The target was a YdeI/OmpD-associated family protein from Reinekea, or possibly one domain of it. The binding site was mostly helical, flanked by loops near the start of the chain.

Target sequence: MKKKITTIEEYFTIGCGRCEKGSTPDCKVHTWAQELAMLRQIALSAGLVEELKWSQPCYTYQGTNIVIVSAFKQHAIMTFFKGSLLKDPENILHKPGPNSESGRVAKFTSVDDIKKYKNVLAGYIQEGIELVRAGKKVEKNTEKYVMPEELLVALESDPEFFEAFEQLTPGRQRSYFLHVSSAKQSKTRSTRALKIKPKVISGLGFNEYQKG

The binder was an antibody Fv, with residues numbered sequentially along each chain.

Starting design: VH: DVQLQESGPSLVKPSQTLSLTCSVTGDSVASGVWSWIRKFPGNRLEYMGYVDYDGSTYYNPSLKSRISITRDTSKNQYYLDLNSVTTEDTATYYCANLGLSYWGQGTLVTVSA VL: DIVLTQSPATLSVTPGNSVSLSCRASQSLVDMLHWYQQKSHESPRLLIKYATTLMSGIPSRFSGSGSGTDFTLSINSVETEDFGMYFCQQPLNQLLTFGGGTKLEIK

Every structure and binding effect described here was computed, so however plausible, none is a measurement.

Initially, the heavy chain covered target K3 through I14, while the light chain reached E9, F12 and the helical stretch from H30 to Q41. Each variant was built on the best design so far, the working design, and compared with it.

The first variant made the change heavy-chain L98→A in CDR-H3, where the leucine had packed against target E10, T13 and I14. It scored far below the starting design. No reliable binding pose emerged, suggesting that alanine's methyl group was too small to fill an important space against this helix.

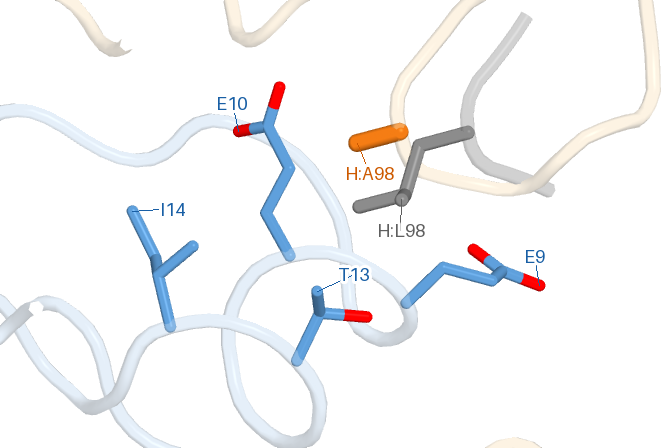
Heavy-chain L98→A beside target E9, E10, T13 and I14, with the old side chain gray, the new one orange and target residues blue. The close-ups each come from a single predicted structure, whose polar contacts are dashed; the text goes by what most predictions agree on, which may be fewer bonds.

Next came heavy-chain G99→K with light-chain V30→G and N93→Y. G99 had grazed target E9 and N93 had grazed T13, while V30 had rested on Q34, A37, M38 and Q41. The variant fell far below the working design, and its pose was uncertain. Removing valine's broad contact was a plausible cause, though either bulky addition could also have interfered.

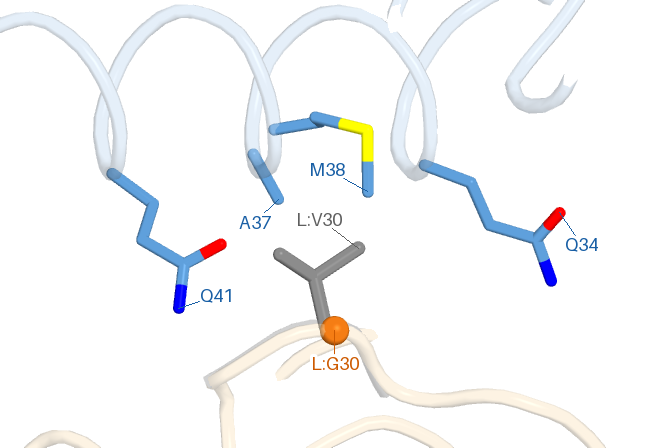
Light-chain V30→G near target Q34, A37, M38 and Q41, with the variant laid onto the earlier design's pose.

Heavy-chain Y53→K and D54→E, both in CDR-H2, were combined with light-chain Q94→R in CDR-L3. Y53 had lain against target K3 and I5, D54 against K3, and Q94 against H30. This variant scored above the working design and replaced it. K53 formed a hydrogen bond to T6 and a salt bridge with E10, E54 stayed against K3, and R94 touched I14 as well as H30. Pairing a positive side chain with the acidic helix probably helped, but the credit could not be divided among the changes.

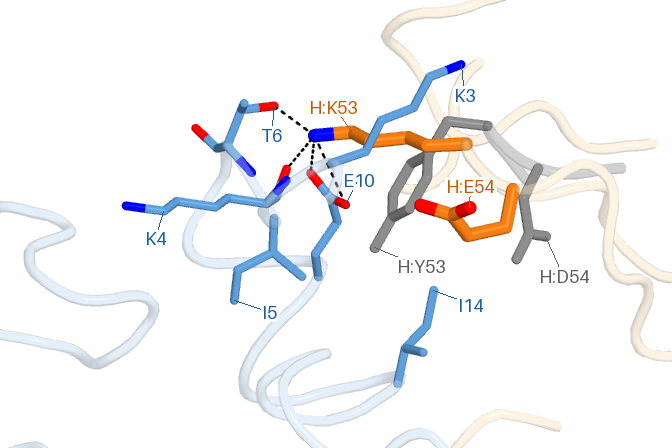
Heavy-chain Y53→K and D54→E with target K3, K4, I5, T6, E10 and I14.

In CDR-L1, light-chain S28→L altered a residue whose backbone had hydrogen-bonded to target Q34. The result scored above the working design, and the change was carried forward. Leucine kept that bond and added packing against Q34 and V111. A backbone bond can survive a side-chain swap, so the likely benefit was extra nonpolar contact with nothing given up.

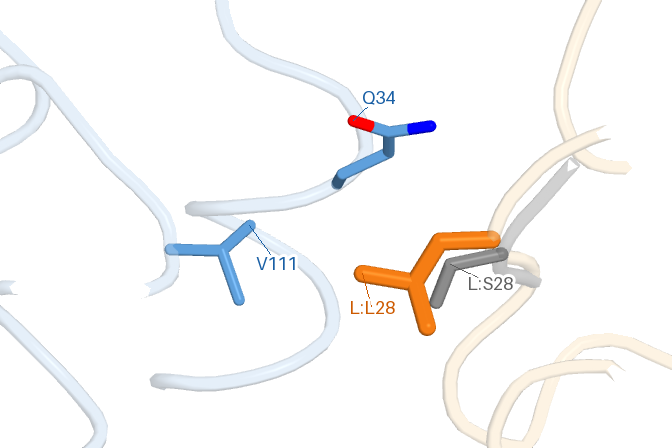
Light-chain S28→L beside target Q34 and V111.

Another variant joined heavy-chain L98→M to light-chain Y50→M and R94→K. L98 had been touching target E10 and I14, and Y50 had lain on R40. R94 had contacted I14 and H30, with hydrogen bonds to the backbones of T13 and S23. The combination scored far below the working design. M98 shifted toward E9 and T13, and M50 only brushed E9 and R40. K94 touched T13 and kept the S23 bond but lost arginine's other contacts. Flexible replacements may have fitted less snugly than the flat aromatic and guanidinium groups.

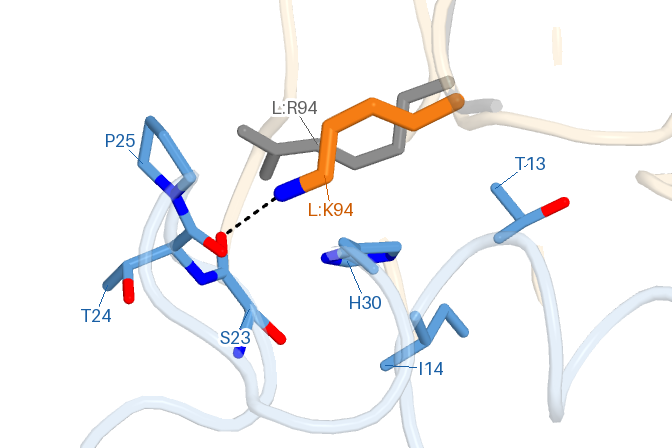
Light-chain R94→K among target T13, I14, S23, T24, P25 and H30.

Heavy-chain Y50→F was paired with light-chain D31→P. The tyrosine had packed on target I14, and the aspartate had formed a salt bridge with R40. This pair landed far below the working design. F50 still met I14, but P31 rested on Q41 without the salt bridge, and nearby light-chain L28 and V30 lost some packing. Proline may have distorted CDR-L1 as well as removing its charge, although a cost from losing the tyrosine hydroxyl could not be excluded.

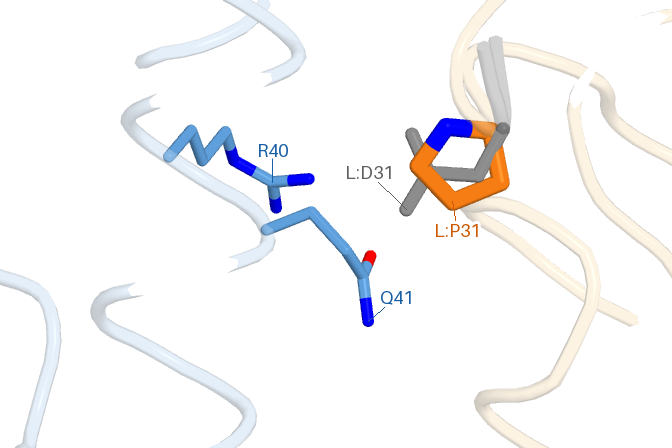
Light-chain D31→P near target R40 and Q41.

Heavy-chain E54→D and S56→D both lay near target K3, which E54 had packed against and S56 had only skimmed. The variant scored about level with the working design and was not kept. D56 gained a salt bridge with K3, while the shorter D54 nearly lost touch with it. The effects may have cancelled.

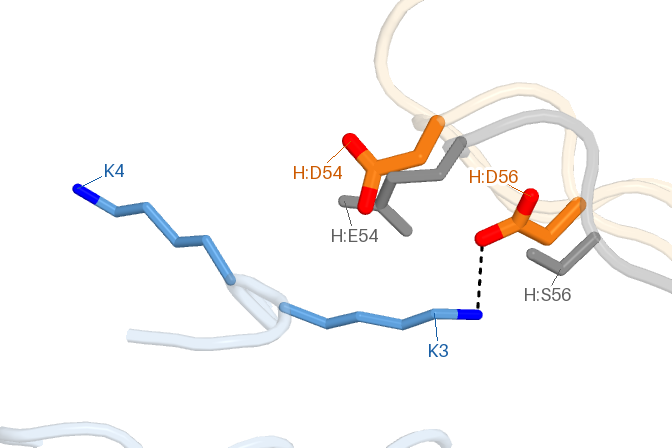
Heavy-chain E54→D and S56→D beside target K3 and K4.

Heavy-chain S56→D was then tried with light-chain L96→K, leaving E54 in place. S56 had made only faint contact with target K3, as had L96 with T13. Scoring above the working design, this variant took its place. D56 again formed a salt bridge with K3, and K96 hydrogen-bonded to T13. Nearby contacts shifted too, with light-chain Y50 gaining a hydrogen bond to E9. Turning marginal contacts into polar pairings probably helped, though neither change was tested alone.

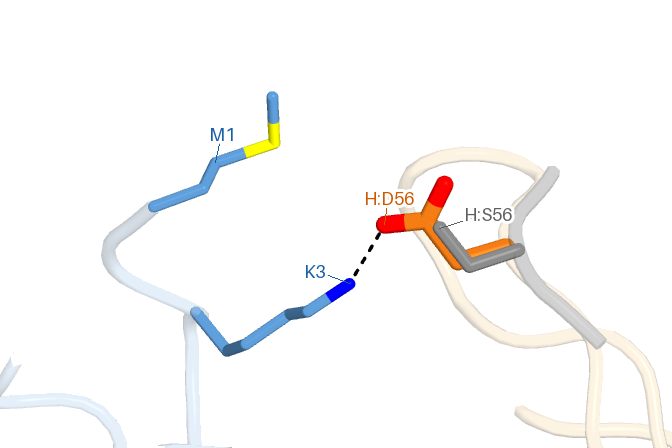
Heavy-chain S56→D near target M1 and K3.

Light-chain L28→F, D31→E and M32→L were made together in CDR-L1. L28 had contacted target Q34 and V111, D31 by now only grazed R40 and Q41, and M32 had packed on F12 and A37. The variant scored far below the working design. F28 kept the backbone bond and lay against M38, V111 and K115, E31 hydrogen-bonded to Q41, and L32 lost F12. Light-chain Y50 and K96 also lost their bonds to E9 and T13. The reshaped loop may have unsettled the wider interface.

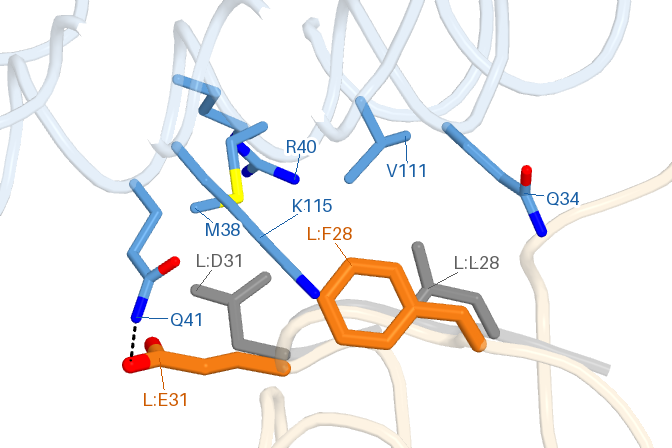
Light-chain L28→F and D31→E with target Q34, M38, R40, Q41, V111 and K115.

Heavy-chain G99→D put a side chain where glycine had scarcely reached target E9. It scored neither clearly above nor below the working design and was set aside. D99 packed against E9, bringing like charges together, while light-chain K96 gained a salt bridge to that same glutamate. Attraction may have offset repulsion.

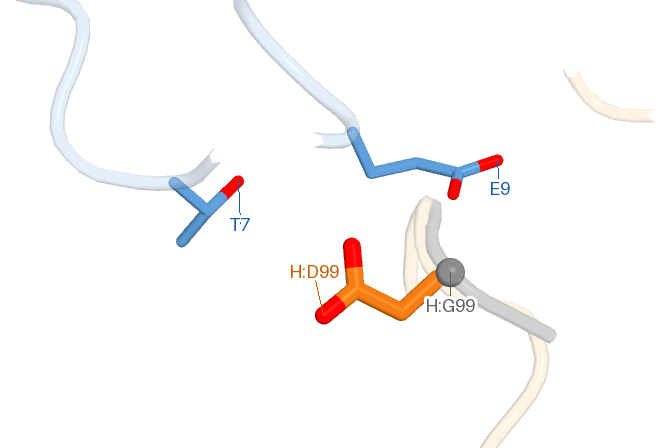
Heavy-chain G99→D near target T7 and E9.

Light-chain D31→Q replaced the aspartate lying loosely beside target R40 and Q41. This variant scored below the working design. Q31 packed on Q41 and hydrogen-bonded to it, so the contacts did not explain the decline. A short acidic side chain may have suited the space near R40 better, since the earlier variant with the longer glutamate had also turned toward Q41 and scored poorly.

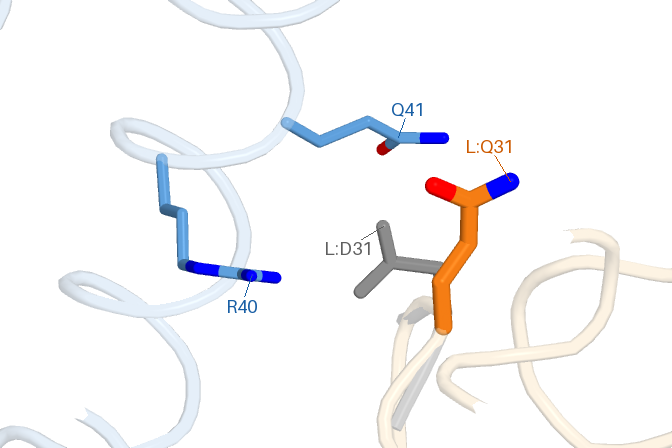
Light-chain D31→Q beside target R40 and Q41.

Heavy-chain K53→Y restored the original tyrosine and was accompanied by light-chain L28→A. K53 had bonded to target T6 and E10, while L28 had packed on Q34 and V111. The pair came in far below the working design. Y53 lay against K3, I5 and I14 without lysine's bonds, and heavy-chain D52, E54 and D56 lost their contacts with K3. A28 retained only the backbone bond. Disrupted charge pairing and reduced packing probably both contributed.

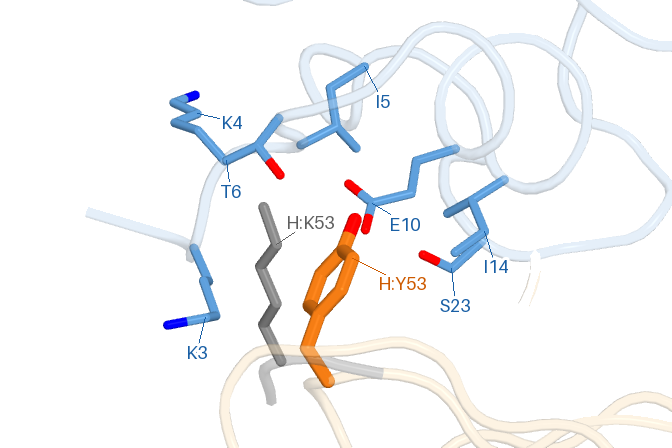
Heavy-chain K53→Y among target K3, K4, I5, T6, E10, I14 and S23.

Heavy-chain Y50→E and light-chain L28→T changed residues that had covered target T13 and I14, and Q34 and V111, respectively. The variant scored far below the working design. It could not be placed confidently on the target, perhaps because smaller, more polar side chains were poor partners for the nonpolar I14 and V111.

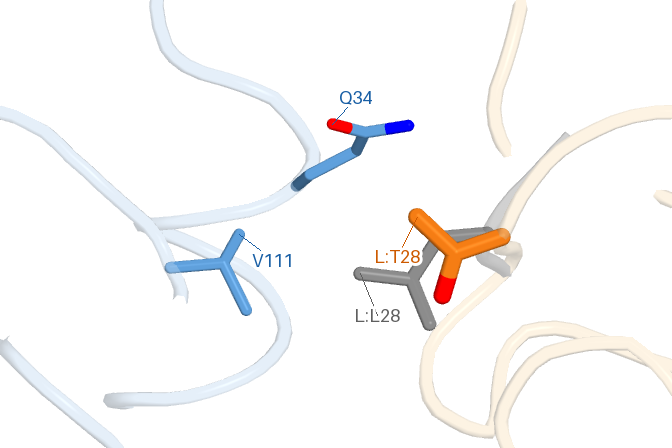
Light-chain L28→T near target Q34 and V111, with the variant laid onto the earlier design's pose.

Heavy-chain D56→W was combined with light-chain V30→W and Y50→D. D56 had paired with target K3, V30 had sat against A37, M38 and Q41, and Y50 had hydrogen-bonded to E9 while packing on R40. These changes left the variant far below the working design, with no dependable pose. A lost salt bridge, crowding by tryptophan and an acid placed near E9 were all possible causes.

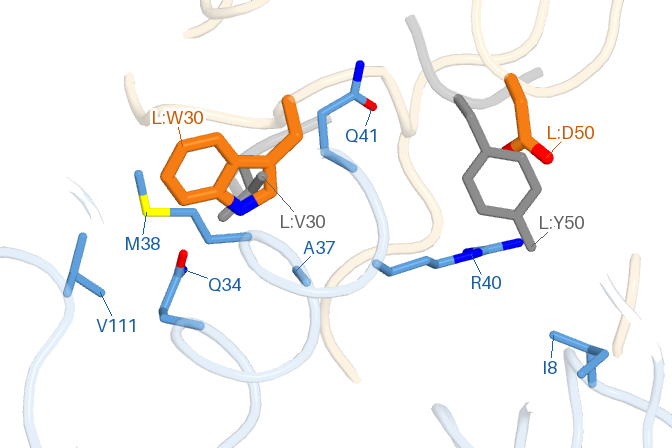
Light-chain V30→W and Y50→D with target I8, Q34, A37, M38, R40, Q41 and V111.

Heavy-chain K53→R exchanged the lysine bonded to target T6 and E10 for another basic residue. It scored roughly even with the working design, which stayed unchanged. Arginine preserved both interactions and added packing on K4 and a hydrogen bond to its backbone. A long, positive side chain seemed to matter more than those extra contacts.

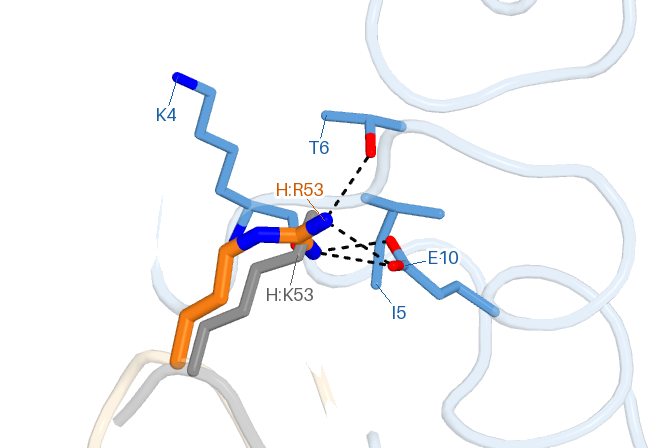
Heavy-chain K53→R beside target K4, I5, T6 and E10.

Heavy-chain K53→H was tested with light-chain D31→Y and L92→F. K53 had engaged target T6 and E10, D31 had skirted R40 and Q41, and L92 had packed on F12 and A33. The variant scored far below the working design and yielded no trustworthy pose. Histidine, shorter and mostly neutral, would be a poor substitute in the salt bridge, and the other new rings may have crowded the helices.

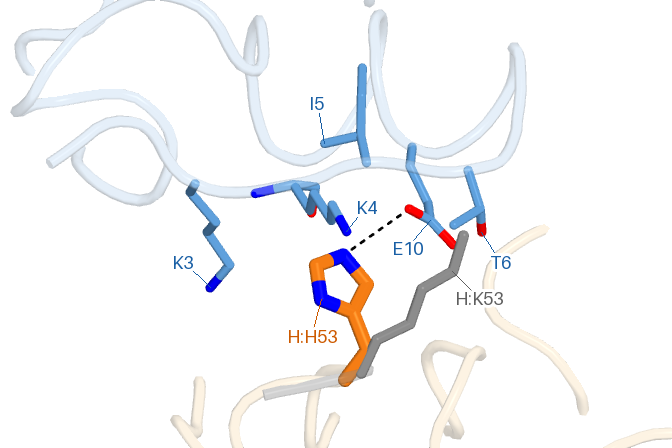
Heavy-chain K53→H near target K3, K4, I5, T6 and E10.

The best design overall carried heavy-chain Y53→K, D54→E and S56→D with light-chain S28→L, Q94→R and L96→K. It scored far above the starting design, and its interface was modelled with confidence.

Final design: VH: DVQLQESGPSLVKPSQTLSLTCSVTGDSVASGVWSWIRKFPGNRLEYMGYVDKEGDTYYNPSLKSRISITRDTSKNQYYLDLNSVTTEDTATYYCANLGLSYWGQGTLVTVSA VL: DIVLTQSPATLSVTPGNSVSLSCRASQLLVDMLHWYQQKSHESPRLLIKYATTLMSGIPSRFSGSGSGTDFTLSINSVETEDFGMYFCQQPLNRLKTFGGGTKLEIK

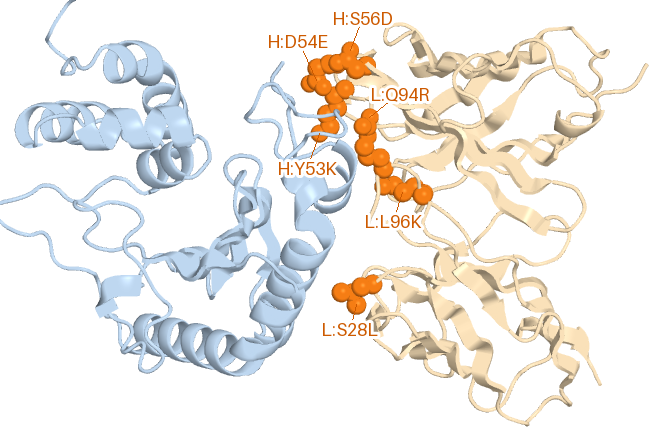
The whole final complex, with the target pale blue, the binder pale orange and side chains that differ from the start as orange spheres.

For this target, the predictions favored matched charges around a closely packed center. In the heavy chain, that meant acidic D52, E54 and D56 around target K3, and lysine or arginine at position 53 reaching T6 and E10. V33, Y50 and L98 covered the helix from E9 to I14, where shrinking L98 to alanine was especially costly.

In the light chain, the predictions favored medium-sized nonpolar residues: L28 against target Q34 and V111, V30 against A37 and M38, and M32 and L92 against F12. Y50 spanned E9 and R40, R94 reached S23 and H30, K96 bonded to T13, and aspartate remained the preferred residue at position 31. Many of these preferences rested on combined changes, so they were less certain than those for light-chain L28 and D31 or heavy-chain L98. The predictions argued against stripping away packing side chains, adding bulky rings or proline to CDR-L1, and breaking the charge pairs at K3 and E10. An extra hydrogen bond alone did not guarantee stronger predicted binding.